User: An exposed phenylalanine sits on a loop of my target, the sulfur carrier subunit of molybdopterin synthase from Secundilactobacillus. My starting binder is a nanobody.

Target: MGGMTMQLKVKLFAMLREQLGETVTLNLGDKATAEAVKPALIERFPAAKPILETARLAINQDFVSDEAMTLAPGDEVALIPPVSGG

Nanobody: QVQLQESGGGLVQAGGSLRLSCTYSGQLSSVDALGWFRQAPGKERETVATIAVGSGALQYADAVKGRFTISRDNAKDTVYLEMNSLKPEDTAVYYCASLQVVDGGYFFLNWGQGTQVTVSS

The predicted pose of the binder on its target:
């Protein structure tokens, strides 16, 4: 396992943006995959767990379909919670 | 999930016209917009045109305004891109995609397989 970490800026939308701010910086392993993002955020912000669990992850504006996708340092990471109907 | 399939690409001379079609299947309940995007070799994928599912509002990239028209036929579950006055710079793989719009940001839900458009000079 690598001893190096990777710093990622995670852009937050809707209710996540209101609760936690526009961006959060995460430090993950240098071979981390998309599936590591939510657990890392939940560890840091346990009170936001319910909304974090329902949010969808997007990488470079594409909603993630493959959680095993490897993250790179330049990736744009976003979390988008479900939008309530009006 | 919405599934998308493009057709209508091909080789055309500069100044010519093409019409691309994108058939979609599945529920649009989570889809805010449908659109056309393109990627030329060695370049990043870029927006061409979008159409909002609810309002029908249209948006175009500056490079295609006045030359391309996006439209939607709900009876046929199809989005069209009419491309006129084609230039060699329009050469790219054209993709149809479905989008969710949140806080002014676009997020891609599904992509089609792409259709090649080649404009010869």
């Amino acid at each position: 396992m690598g001893g190096m970490t990777m710093q990622l800026k995670v852009k937050l939308f809707a209710m996540l943006r209101e609760q936690l701010g526009e961006t959060v910086t995460l430090n993950l392993g240098d071979k981390a995959t998309a599936e590591a993002v939510k657990p890392a955020l939940i560890e840091r912000f346990p009170a936001a767990k319910p909304i974090l669990e329902t949010a969808r992850l997007a990488i470079n504006q594409d909603f993630v379909s493959d959680e095993a996708m490897t993250l790179a340092p330049g990736d744009e990471v976003a979390l988008i919670p479900p939008v309530s109907g009006g | 999930q919405v599934q998308l399939q493009e057709s209508g690409g091909g080789l055309v001379q500069a100044g010519g016209s093409l019409r691309l079609s994108c058939t979609y299947s599945g529920q649009l309940s989570s889809v805010d917009a449908l659109g056309w995007f393109r990627q030329a070799p060695g370049k990043e994928r870029e927006t061409v045109a979008t159409i909002a599912v609810g309002s029908g509002a249209l948006q175009y990239a500056d490079a295609v305004k006045g030359r391309f028209t996006i439209s939607r036929d709900n009876a046929k579950d199809t989005v069209y891109l009419e491309m006129n006055s084609l230039k060699p710079e329009d050469t790219a793989v054209y993709y149809c995609a479905s989008l969710q719009v949140v806080d002014g940001g676009y997020f891609f839900l599904n992509w089609g397989q792409g259709t090649q458009v080649t404009v010869s000079s």

How do they meet?

Reply: That residue is the target's Phe63, and the binder's CDR3 loop lies against it. Numbering runs sequentially along each chain, without an antibody scheme. Every structure and outcome here is computed, with no laboratory measurement behind it.

User: If I swap the binder's Leu109 to Asn, what should I anticipate for binding?

Reply: A predicted decline. Leu109, in CDR3, rests against the target's Phe63, and with Asn the binder has no reliable placement. A short, polar amide probably covers that ring poorly.

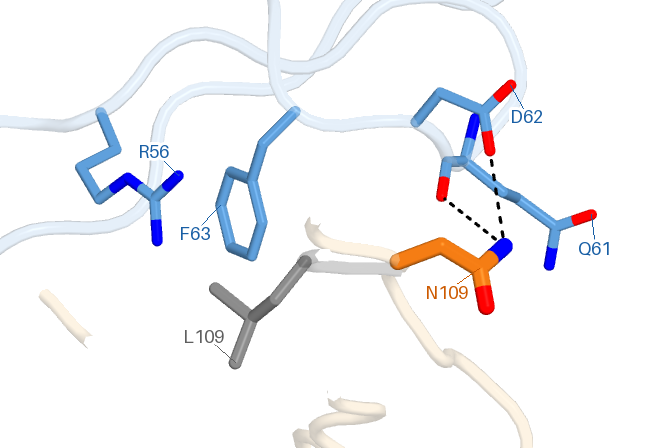
Leu109 to Asn near target Phe63 and Arg56, with the old side chain gray, the new one orange and target residues blue. These views use one predicted model apiece and draw its polar contacts as dashes; a bond that most other predictions lack is treated as absent in the text.

User: Would Phe108 to Trp tighten or loosen the grip?

Reply: Loosen it greatly, by prediction. The binder's Phe108 pairs its backbone with target Gln61 and Phe63 through hydrogen bonds, and leans on Gln61 and Asp62. Trp leaves the docking uncertain, perhaps because its larger ring disturbs that pairing.

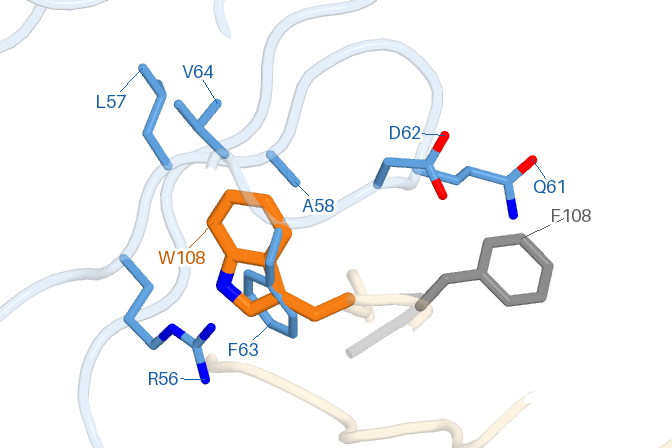
Phe108 to Trp, overlaid on the earlier pose beside target Gln61, Asp62 and Phe63.

User: Tell me whether Gln100 to Ala gains or loses affinity.

Reply: It loses a lot of predicted affinity. Gln100, also in CDR3, lies against the target's Phe63. With Ala no dependable complex emerges, and a methyl group is probably too short to replace that contact.

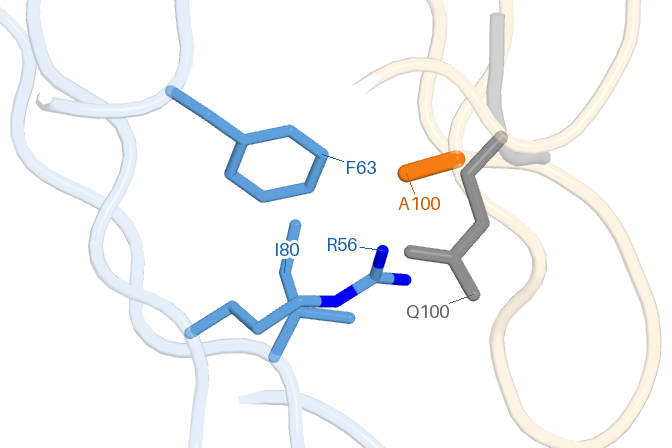
Gln100 to Ala near target Arg56, Phe63 and Ile80.

User: Does Phe107 to Leu weaken or strengthen the hold?

Reply: It weakens the modelled hold sharply. The binder's Phe107 nestles among target Phe13, Ala58, Gln61, Phe63, Ala78 and Ile80, a largely nonpolar pocket. The Leu design finds no settled position, suggesting that the pocket needs a broad, flat ring as well as hydrophobicity.

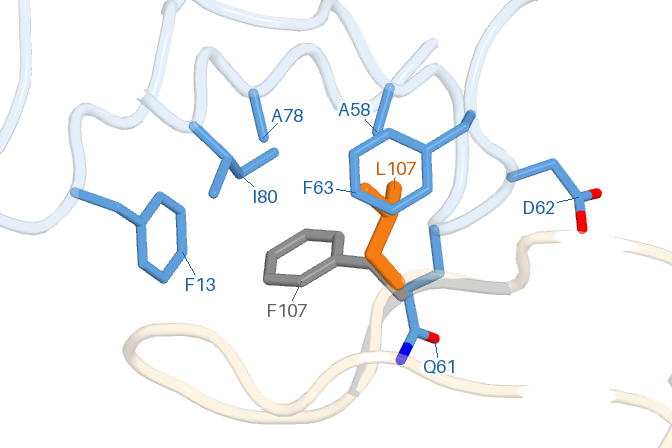
Phe107 to Leu, overlaid on the earlier pose among target Phe13, Ala58, Phe63 and Ile80.

User: Should I expect Asp103 to Tyr to leave binding intact or change it?

Reply: Expect a change, much for the worse. Asp103 in CDR3 touches the target's Phe13 and hydrogen-bonds to the backbone of Ala14. With Tyr the arrangement is unresolved, so a bulky ring seems a poor substitute for the compact carboxylate.

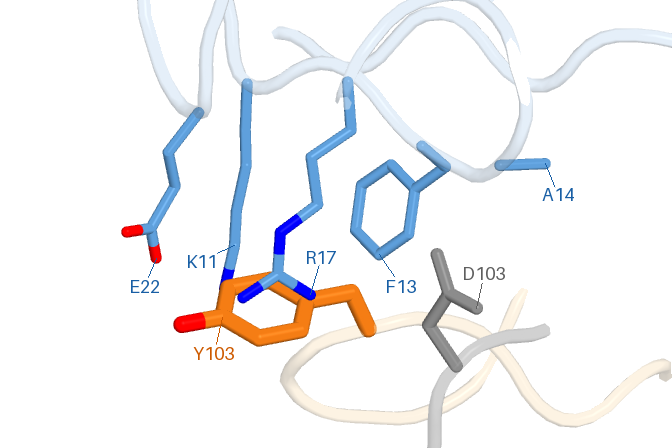
Asp103 to Tyr, overlaid on the earlier pose near target Phe13, Ala14 and Arg17.

User: Does Leu109 to Lys sacrifice binding strength?

Reply: No, predicted strength is about the same, though the binder shifts. Instead of resting on target Phe63, position 109 now makes backbone hydrogen bonds with Gln61 and Phe63. The binder's Gln1 bonds to target Arg56, and its Tyr106 trades a bond to Gln61 for contact and a hydrogen bond with Lys11. Binder Asp103 lets go of Phe13 and Ala14. Gains and losses appear to cancel, and the starting design remains the current lead.

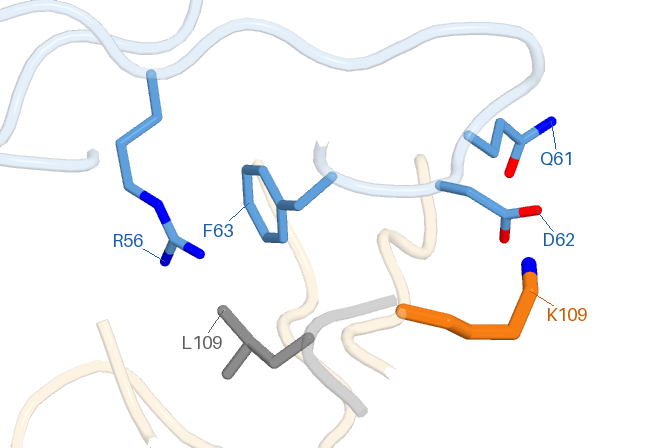
Leu109 to Lys near target Gln61, Asp62 and Phe63.

User: What outcome would you anticipate from Phe108 to Pro?

Reply: A steep predicted decline, with no trustworthy pose. Proline removes the ring and also lacks the backbone NH, which probably disrupts the pairing with target Gln61 and Phe63.

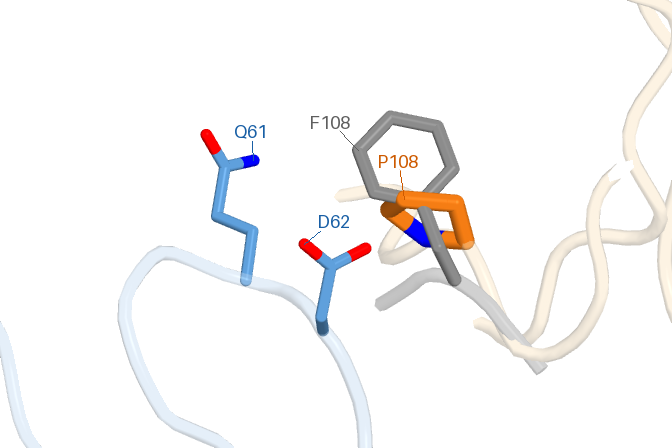
Phe108 to Pro, overlaid on the earlier pose beside target Gln61 and Asp62.

User: Would Phe107 to Tyr tighten or loosen the grip?

Reply: Tighten it, in the prediction, making this the current lead. Tyr keeps an aromatic ring in the pocket, touching the same target residues except Phe13. Binder Asp103 loses its bond to target Ala14, and binder Phe108 its contact with Asp62. These losses leave the gain unexplained.

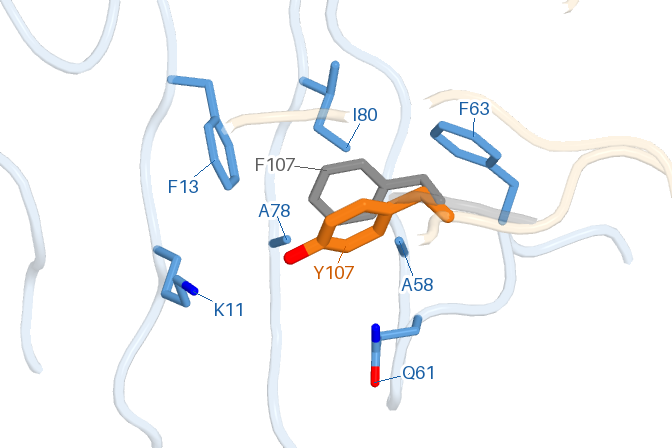
Phe107 to Tyr among target Phe13, Ala58, Gln61, Phe63, Ala78 and Ile80.

User: Does Phe108 to Val gain or lose affinity from there?

Reply: It loses heavily in computed affinity. The current lead's Phe108 still pairs with the backbone of target Gln61 and Phe63, while the Val design has no clear placement. Val can make such bonds, so the side chain itself seems to matter.

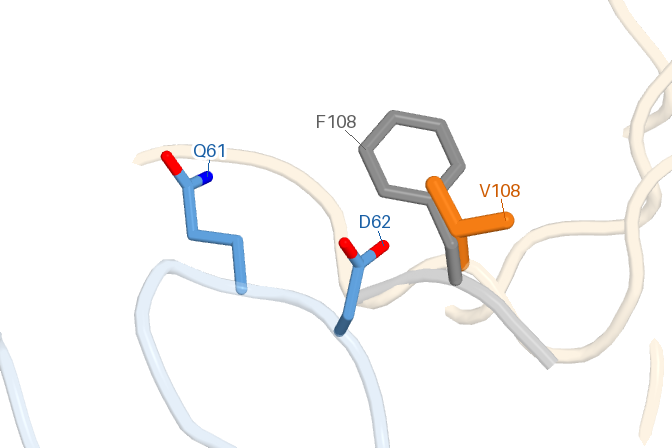
Phe108 to Val, overlaid on the earlier pose beside target Gln61 and Asp62.

User: Do Gln100 to Val, Asp103 to Pro and Tyr107 to Arg together weaken or strengthen the hold?

Reply: They weaken the predicted hold severely, and the docking becomes unreliable. In the current lead, Gln100 touches target Phe63, Asp103 touches Phe13 and forms a salt bridge with Arg17, and Tyr107 fills the pocket. The swaps shorten the first, remove the second's charge and bring a charge to a nonpolar site. Any of them could be responsible.

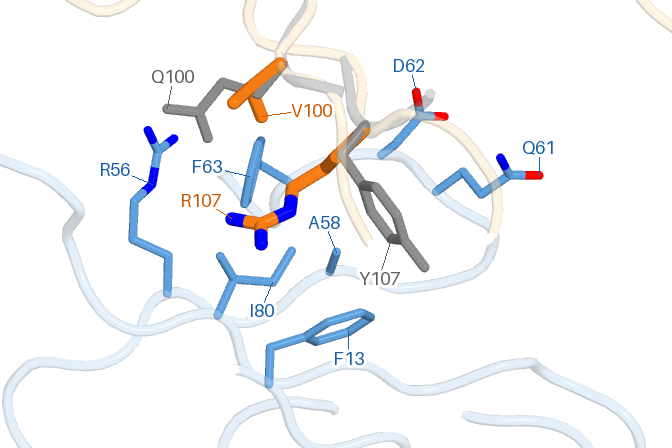
Tyr107 to Arg and Gln100 to Val, overlaid on the earlier pose near target Phe13, Phe63 and Ile80.

User: Should I expect Gln100 to Arg to change binding?

Reply: Yes, much for the better by prediction, and this becomes the current lead. Arg keeps the contact with target Phe63, reaches Val83 and hydrogen-bonds to the backbone of Pro81. Its long stem and hydrogen-donating tip seem suited to spanning these loops. The gain comes even though binder Arg45 loses a salt bridge to target Asp62, and binder Val102 loses contact with Ile80.

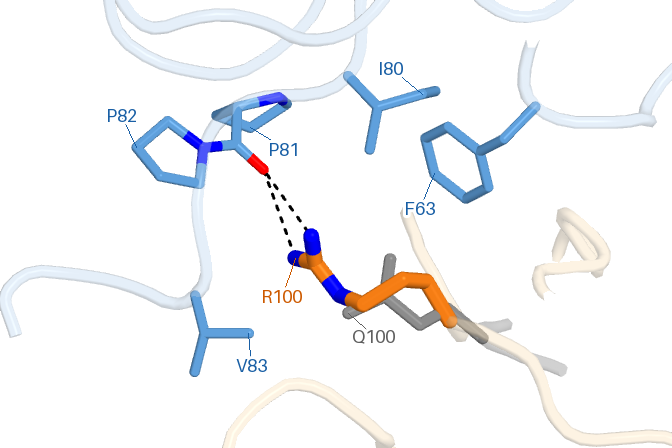
Gln100 to Arg near target Phe63, Pro81 and Val83.

User: Does combining Ala33 to His, Gly105 to Arg and Tyr107 to Phe sacrifice strength?

Reply: No, predicted strength improves, and all three carry forward into the current lead. Position 33, in CDR1, makes no lasting target contact before or after. In CDR3, Gly105 has none either, but Arg105 lies against target Gln61 and forms a salt bridge with Glu76, although it sits near the similarly charged Lys11. Phe107 touches the same pocket residues as Tyr does in the preceding lead, Phe13 included. The binder also regains the links from Arg45 to Asp62, Val102 to Ile80 and Asp103 to Ala14. The new salt bridge may help, but no single swap can take the credit.

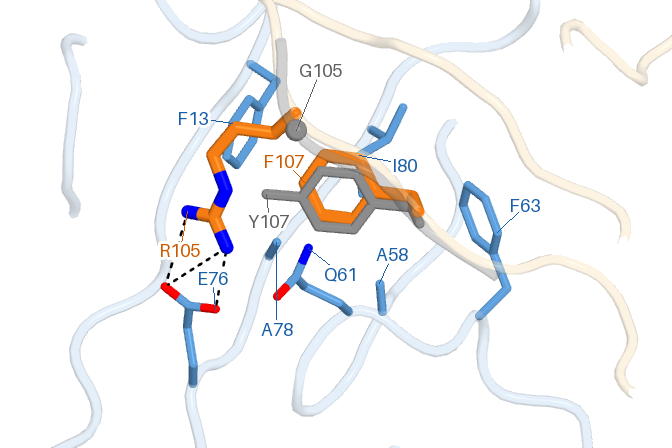
Tyr107 to Phe and Gly105 to Arg near target Phe13, Gln61, Phe63 and Glu76.

User: What would you anticipate from Leu109 to Val?

Reply: A decline in modelled binding. Val still touches target Phe63, but the salt bridge from binder Arg45 to target Asp62 disappears. Since Asn also falls short while Lys holds level, length may matter here.

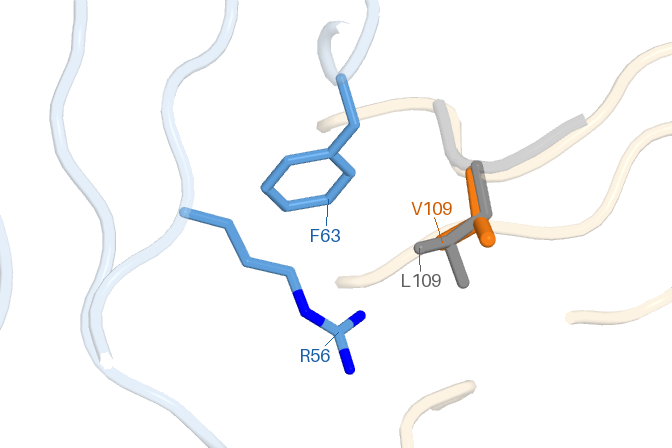
Leu109 to Val near target Arg56 and Phe63.

User: Would Ser30 to Thr tighten or loosen the grip?

Reply: Neither, as predicted, so the current lead stays. Both side chains at this CDR1 position only graze target Val83, leaving the extra methyl little to do.

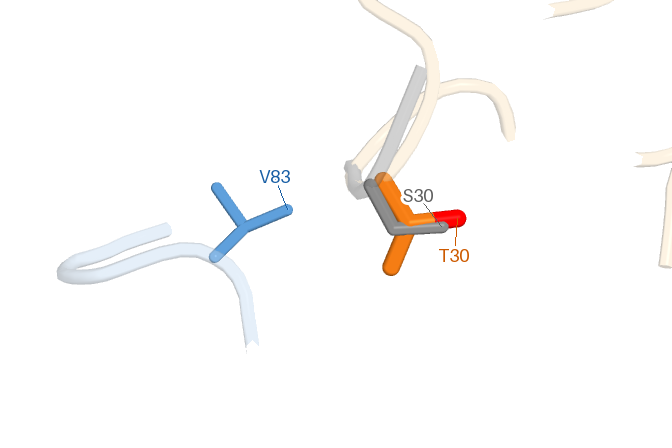
Ser30 to Thr near target Val83.

User: Tell me whether Phe107 to Val gains or loses affinity.

Reply: Predicted affinity drops sharply, and the binder no longer docks convincingly. Like Leu, Val probably cannot fill the space that a ring occupies between target Phe13, Phe63 and Ile80.

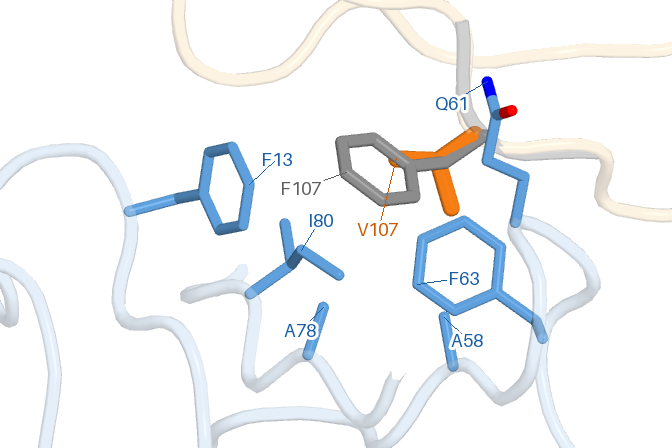
Phe107 to Val, overlaid on the earlier pose among target Phe13, Ala58, Phe63 and Ile80.

User: Does Phe108 to Ile weaken or strengthen the hold?

Reply: It weakens the computed hold greatly. Ile keeps the backbone bonds to target Gln61 and Phe63 but loses the packing against Gln61. New contacts from binder Arg100 to target Pro82 and binder Tyr106 to Gln61 do not compensate. The phenyl shape appears important, though the contacts only partly explain so large a drop.

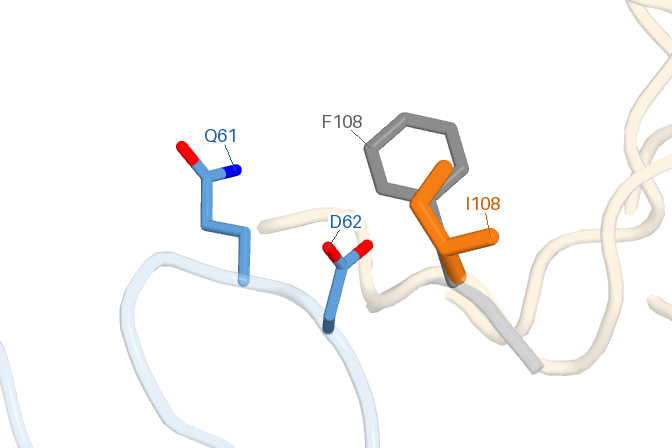
Phe108 to Ile beside target Gln61 and Asp62.

User: Which design is best overall, and what does this target want?

Reply: The best carries Ala33 to His, Gln100 to Arg and Gly105 to Arg, with Phe restored at 107. Its predicted binding is far better than the start's, and its interface is modelled with confidence.

Best design: QVQLQESGGGLVQAGGSLRLSCTYSGQLSSVDHLGWFRQAPGKERETVATIAVGSGALQYADAVKGRFTISRDNAKDTVYLEMNSLKPEDTAVYYCASLRVVDGRYFFLNWGQGTQVTVSS

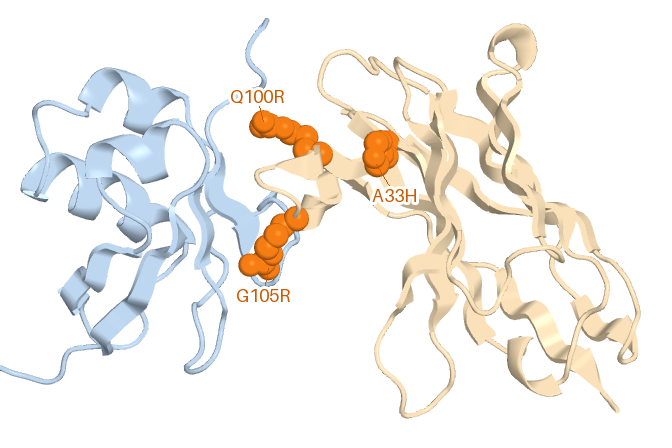
The whole final complex, with the target pale blue, the binder pale orange and side chains that differ from the start as orange spheres.

The predictions favor an interface carried by CDR3. They call for an aromatic ring, Phe or Tyr, at binder position 107 in the pocket beside target Phe63, and Phe at 108 where the backbones pair. Arg suits 100, reaching target Pro81 and Val83, while Leu at 109 covers Phe63.

Around that core, they favor keeping binder Asp103 by target Ala14 and Arg17. Arg105 facing Glu76 fits too, though its own contribution is uncertain. The binder's framework Arg45 and Trp111 add polar links to target Asp62.

The swaps to avoid, by these predictions, are Ala at 100, Tyr at 103, aliphatic side chains at 107, Trp, Pro, Val or Ile at 108, and the shorter-reaching Asn or Val at 109.